Biochemist: Which surface does this minibinder cover on the metal-dependent hydrolase from Tersicoccus sp. Bi-70?

The target is MRRSARRRRTISAVWQDGRIVVSVPASGTAAQEKAWVETMVARLTAQRDRQATEHGPEGLVARAEALSRRHLSGRARPTSIRWVANQSTRWGSATPSRGTIRLSTQLQGMPDWVIDYVLLHELAHLIEAGHGPRFQALLAGYPRLAEAKAFLEGASFAARRGLTGEHAED

The starting binder is MLWVRVIDENGDEELVRVLRFDQDGDIAEYVYPRNFTDAKFTLELPQPLPGYRPVGAEVELDDDEVRVRVRLAPAQ

Predicted starting complex, target first:
């Protein structure tokens, strides 16, 4: 008989640029762990310089909370939100049993009202699984619903065709 | 509401809601759902309180949760 046991590990923590960087390494030497921490600190510093926009991770959480409060009566309470580079699955997805939301990195750079639509759509899936009338009612109050859907349909079409800027002046 | 940013060894980011936060003097504890197995990752934790700085951390893992206990010192 084996009980689930907690494994306690003391891990290096580094204070960098107003945040705590903690690394939980796979097995490796102390030197390799130190090198990994230094690499990640450097990467985060460079990433911070690129992500000085309102679309950073903190902004995304605030937007999700505002959308849930405004459109879903606060009923959508995600456990995690993840940016994913894999576009094959759609612009977003939700796993209601885990409370997870995934957004495609290809949304980055699109208009805020398009990103907010995708985020609201996935938040609504934490409440209603299908796309039936109850799900549609959750989204009905979003001001630019039809425009956001049309934008994404166009983007999906272009992606399937492999268009890279050679389409007409549309 | 508190969130941690988890960055894996590939640089992919995930925002995870803190399930529990508690501070008792110079120790702050963050608990959030485990989304990984034995993999390298880096955490960006929210700053616990104004006037403090972290001086060390311990991480405890179980099947469902990550618990990070941060030691604090007054900010200089």
């Amino acid at each position: 008989m084996r009980r689930s046991a907690r494994r306690r590990r003391t891990i290096s923590a580094v204070w960098q640029d107003g945040r705590i960087v903690v690394s939980v390494p796979a097995s490796g030497t102390a030197a390799q762990e130190k090198a990994w921490v230094e690499t990640m600190v450097a990467r985060l510093t460079a990433q911070r310089d690129r992500q000085a926009t309102e679309h950073g991770p903190e902004g995304l959480v605030a937007r999700a909370e505002a959308l849930s409060r405004r459109h879903l009566s606060g009923r959508a309470r995600p456990t995690s939100i993840r940016w994913v580079a894999n576009q094959s699955t759609r612009w977003g997805s939700a796993t209601p049993s885990r409370g997870t939301i995934r957004l495609s990195t290809q949304l980055q750079g699109m208009p805020d009202w398009v990103i907010d639509y995708v985020l609201l759509h996935e938040l609504a899936h934490l409440i209603e699984a299908g796309h039936g009338p109850r799900f549609q009612a959750l989204l009905a109050g979003y001001p630019r619903l039809a425009e956001a859907k049309a934008f994404l349909e166009g983007a999906s079409f272009a992606a399937r065709r492999g268009l890279t800027g050679e389409h007409a002046e549309d | 509401m508190l969130w941690v940013r988890v960055i894996d060894e590939n640089g992919d980011e995930e925002l995870v809601r803190v399930l529990r936060f508690d501070q008792d003097g110079d120790i702050a504890e963050y608990v959030y759902p485990r989304n990984f197995t034995d993999a390298k990752f880096t955490l960006e934790l929210p700053q616990p309180l104004p006037g403090y700085r972290p001086v060390g951390a311990e991480v405890e893992l179980d099947d469902d949760e990550v618990r990070v206990r941060v030691r604090l010192a007054p900010a200089q």

Structural biologist: It covers two stretches of target strand, the intervening helices and an arginine-rich segment near the N-terminus. All structures and binding effects here are computed predictions, not laboratory measurements.

Biochemist: What do the binder swaps p.Lys40Ala and p.Thr42Val do in the first trial?

Structural biologist: The calculation disfavors them, so the start remains the working design. Binder loop residue Lys40 rests against target Pro25 and Trp36, and strand residue Thr42 against target Met40. Shortening one and removing the other's hydroxyl leaves no reliable placement.

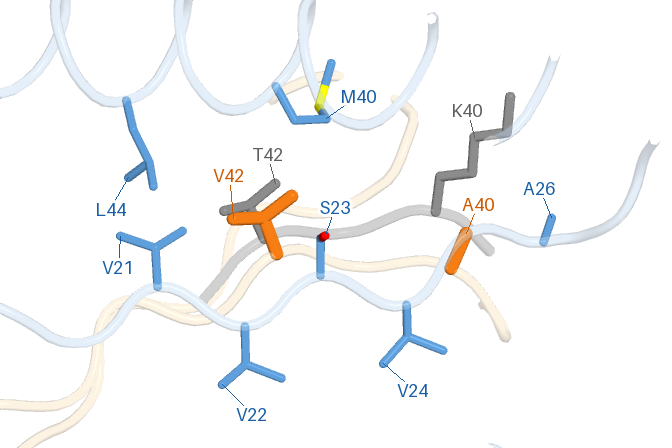
Swaps p.Lys40Ala and p.Thr42Val near target Ser23, Ala26 and Met40, with old side chains gray, new ones orange and target residues blue. The close-ups each come from a single predicted structure, whose polar contacts are dashed; the description keeps to bonds found in a majority of the models.

Biochemist: And p.Glu14Gln with p.Asp62Val?

Structural biologist: Also disfavored. Binder Glu14 and Asp62 form salt bridges with target Arg82 and Arg6, respectively. Both charges disappear, which may explain why docking becomes uncertain.

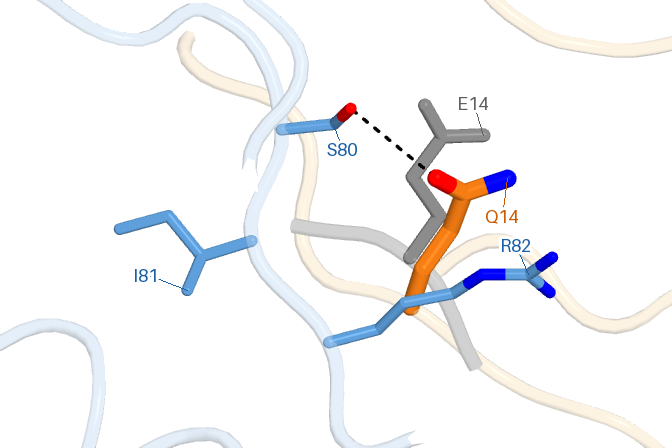
Swap p.Glu14Gln beside target Ser80, Ile81 and Arg82.

Biochemist: What about p.Asp8Tyr, in the first strand?

Structural biologist: It is strongly favored and becomes the working design. The aspartate only grazes the target, whereas tyrosine lies against target Arg82, plausibly because an aromatic ring suits arginine's flat guanidinium group. Binder Asp12 gains packing with target Arg82 and Val84, although binder Glu14 loses its salt bridge.

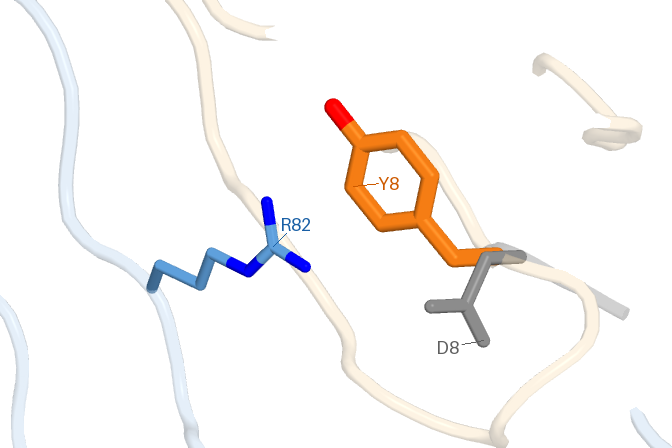
Swap p.Asp8Tyr beside target Arg82.

Biochemist: How do the strand swaps p.Ile7Val and p.Leu43Ile fare?

Structural biologist: The calculation favors the pair, and both carry forward. The smaller binder Val7 touches target Met40 instead of Leu44. Binder position 43 keeps its backbone hydrogen bond to target Val22 but loses the packing there. Either swap could be responsible.

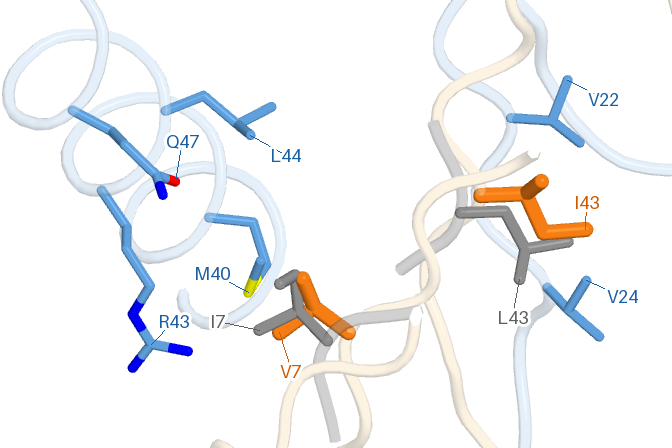
Swaps p.Ile7Val and p.Leu43Ile among target Val22, Met40 and Leu44.

Biochemist: Suppose two acids become amides, p.Asp12Gln and p.Asp64Asn?

Structural biologist: That trial is heavily disfavored. Binder position 12 trades its salt bridge with target Arg82 for a hydrogen bond and releases target Ala85's backbone. Binder position 64 loses its bridge to target Arg3. These arginines seem to prefer charged partners.

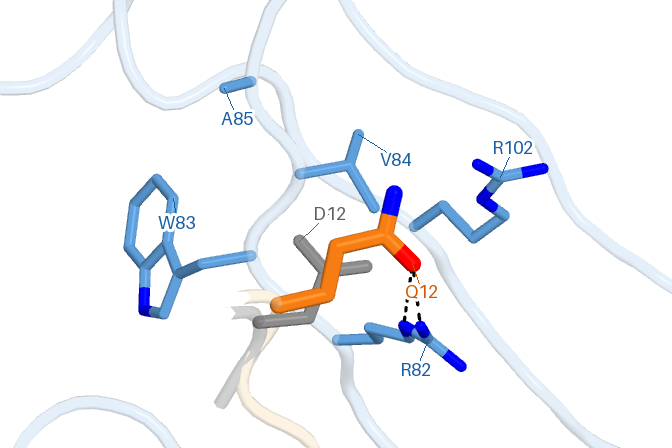
Swap p.Asp12Gln near target Arg82, Val84 and Ala85.

Biochemist: What happens with p.Arg17Pro and p.Ile43Leu?

Structural biologist: They are strongly disfavored, and no dependable complex emerges. Binder Arg17 pairs its backbone with target Thr79, and proline lacks the amide hydrogen used in strand pairing. Since earlier designs dock with Leu43, proline is the likelier culprit.

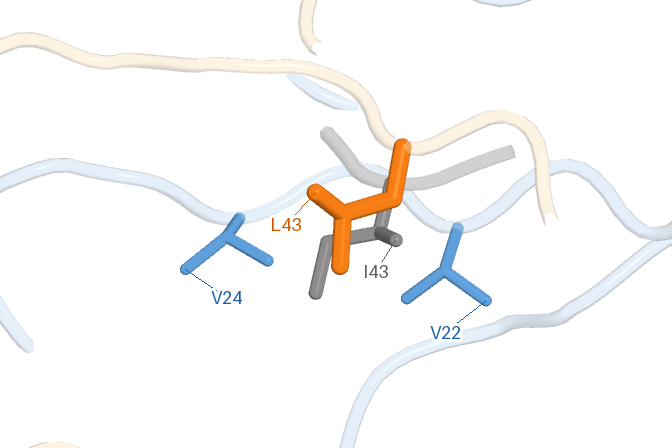
Swap p.Ile43Leu beside target Val22 and Val24.

Biochemist: And p.Arg5Gln with p.Pro54Glu?

Structural biologist: The calculation is essentially indifferent, so the working design stays. Binder Gln5 only brushes target Leu44, where arginine packs. Binder Pro54 covers target Ala13, Val14, Trp15 and Ile20, while glutamate retains just Trp15. The contacts don't explain why this costs so little.

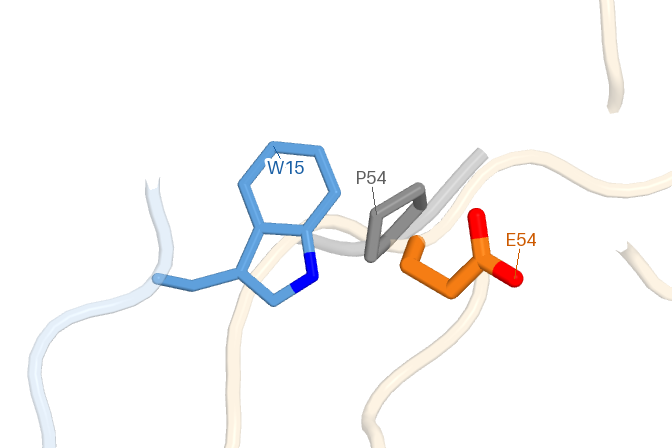
Swap p.Pro54Glu beside target Trp15, with the old binder overlaid on the new pose.

Biochemist: How about p.Tyr8Asn and p.Glu14Tyr?

Structural biologist: Strongly disfavored. The binder gives up both the Tyr8 ring against target Arg82 and the Glu14 carboxylate that hydrogen-bonds to target Ser80. Its position becomes uncertain, so a ring at 14 apparently cannot compensate.

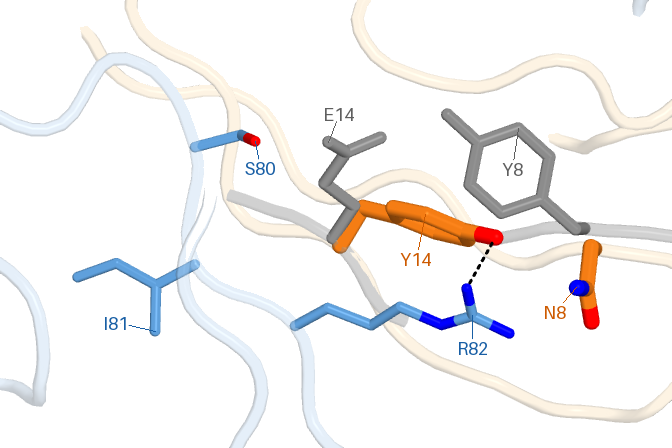
Swaps p.Tyr8Asn and p.Glu14Tyr near target Ser80 and Arg82.

Biochemist: What comes of p.Asp63Glu with p.Glu65Pro?

Structural biologist: The calculation disfavors them by a wide margin, finding no convincing arrangement. Binder loop residue Asp63 hydrogen-bonds to target Ser4, while binder Glu65 has no lasting target partner. The longer acid might fit poorly, or proline might distort its strand.

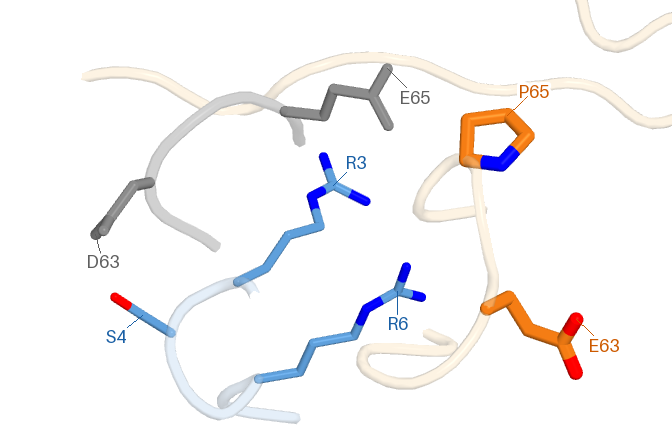
Swaps p.Asp63Glu and p.Glu65Pro overlaid on the earlier pose, near target Arg3, Ser4 and Arg6.

Biochemist: And p.Gly11Pro alone, in the second strand?

Structural biologist: It is sharply disfavored. Either residue merely skims target Arg43, yet contacts vanish elsewhere, including binder Val59's backbone bond to target Arg9. Rigid proline may forbid a conformation that glycine allows.

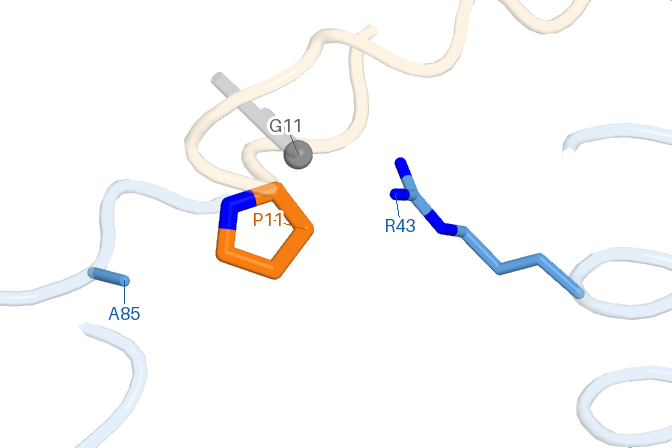
Swap p.Gly11Pro near target Arg43 and Ala85.

Biochemist: What does p.Glu44Pro do?

Structural biologist: This too is strongly disfavored. Binder Glu44 forms a salt bridge with target Arg19, and the variant cannot be placed reliably. Proline removes the charge and probably disturbs the fifth strand, which pairs with the target.

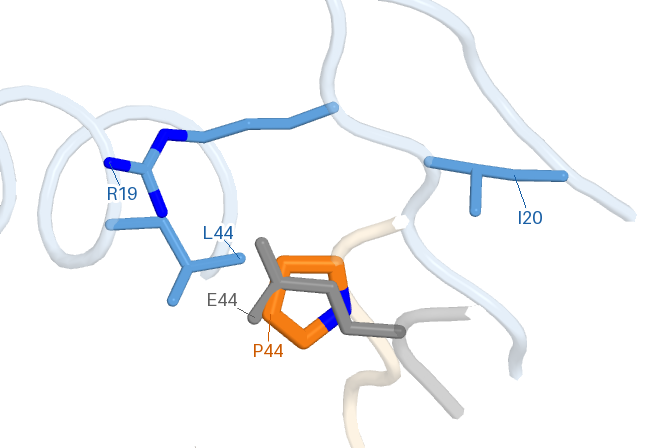
Swap p.Glu44Pro near target Arg19, Ile20 and Leu44.

Biochemist: What of the loop swaps p.Arg34Tyr and p.Pro48Leu?

Structural biologist: The calculation heavily disfavors them. Binder position 34 sheds a like-charge encounter with target Arg7, but also a backbone hydrogen bond to target Arg98. Neither residue at binder position 48 makes steady contact. The binder shifts, and its Phe41 and Ile43 lose their backbone pairing with the target.

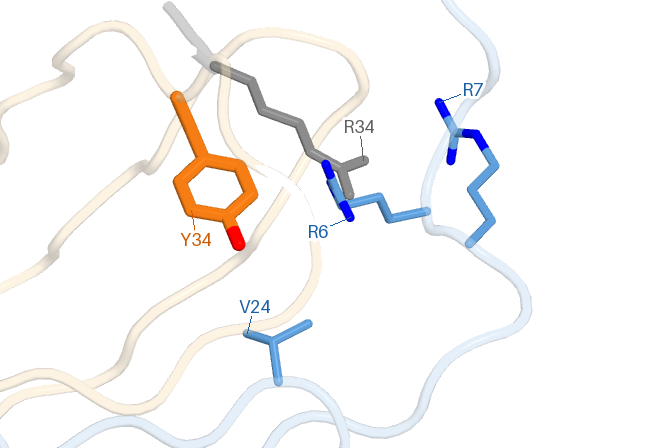
Swap p.Arg34Tyr near target Arg6, Arg7 and Val24.

Biochemist: How does the trial of p.Leu15Tyr and p.Glu65Gln go?

Structural biologist: It is favored, and both swaps join the working design. Binder Tyr15 preserves leucine's packing against target Leu60 and Val61 and its backbone bond to target Ile81, while adding a hydrogen bond to target Gln51. Some bonds to the arginine-rich segment disappear. Binder position 65 still has no steady contact, making tyrosine the likelier contributor, though it isn't tested alone.

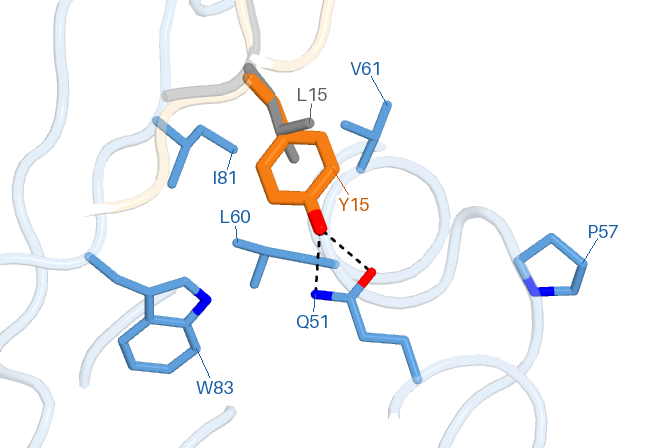
Swap p.Leu15Tyr among target Gln51, Leu60, Val61 and Ile81.

Biochemist: And p.Glu14Leu with p.Leu61Tyr?

Structural biologist: Strongly disfavored. Binder position 61 moves from target Arg8 to Arg7, gaining a backbone bond. Binder Leu14 still touches target Arg82, but its side chain cannot hydrogen-bond to target Ser80, a loss that may outweigh the gains.

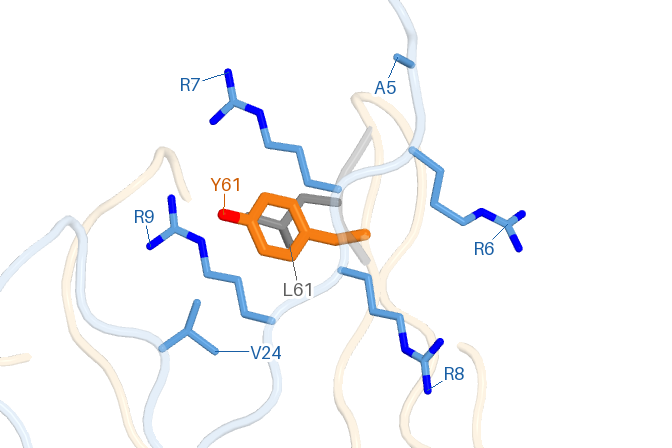
Swap p.Leu61Tyr beside target Arg7 and Arg8.

Biochemist: What about two aromatics, p.Gly11Trp and p.Pro54Phe?

Structural biologist: The calculation strongly disfavors that combination. Binder Trp11 finds no stable partner, and binder Phe54 keeps target Trp15 and Ile20 but loses Ala13 and Val14. The binder shifts and sheds first-strand packing, perhaps to accommodate the bulk.

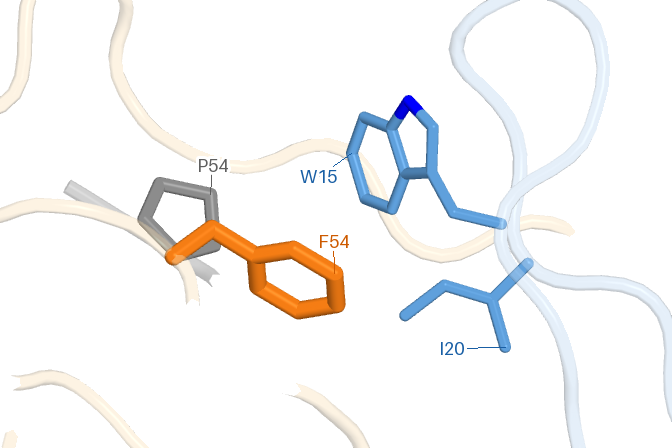
Swap p.Pro54Phe beside target Trp15 and Ile20, with the old binder overlaid on the new pose.

Biochemist: How do p.Glu13Asp and p.Ala57Lys fare?

Structural biologist: They are heavily disfavored. Binder Asp13 retains the bonds to target Gln51 and Trp83. Binder Ala57 sits against target Val22, whereas lysine reaches target Ala13 through Trp15 and Ile20, possibly an awkwardly nonpolar setting for a charge. Binder Arg5 also loses its bond to target Leu44 and its packing against target Arg48.

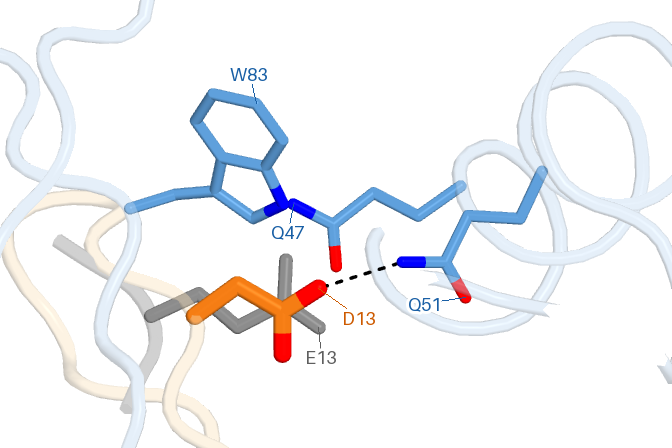
Swap p.Glu13Asp near target Gln47, Gln51 and Trp83.

Biochemist: Which design comes out best overall?

Structural biologist: The one carrying p.Ile7Val, p.Asp8Tyr, p.Leu15Tyr, p.Leu43Ile and p.Glu65Gln. It is strongly favored over the start, with a confidently predicted interface.

Its sequence is MLWVRVVYENGDEEYVRVLRFDQDGDIAEYVYPRNFTDAKFTIELPQPLPGYRPVGAEVELDDDQVRVRVRLAPAQ

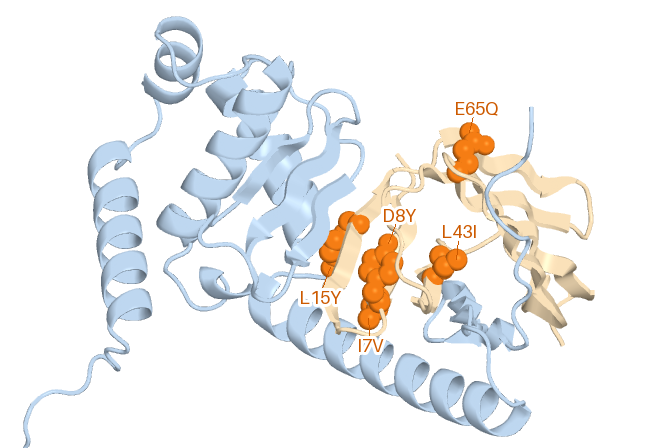
The whole final complex, with the target pale blue, the binder pale orange and side chains that differ from the start as orange spheres.

Biochemist: So what does this target want from a binder?

Structural biologist: The predictions favor backbone pairing along two edges: binder positions 13, 15 and 17 with target Trp83, Ile81 and Thr79, and binder positions 41, 43 and 45 with target Val24, Val22 and Ile20.

Among side chains, the clearest preference is tyrosine at binder position 8, against target Arg82. Paired swaps suggest keeping acids nearby at binder positions 12 and 14, a tyrosine that both packs and hydrogen-bonds at 15, and branched hydrophobic residues at 7 and 43.

The predictions disfavor proline at binder positions 11 and 44, and probably 17. Less certainly, they argue against bulk at 11, lysine at 57, and neutralizing the acids that face target arginines.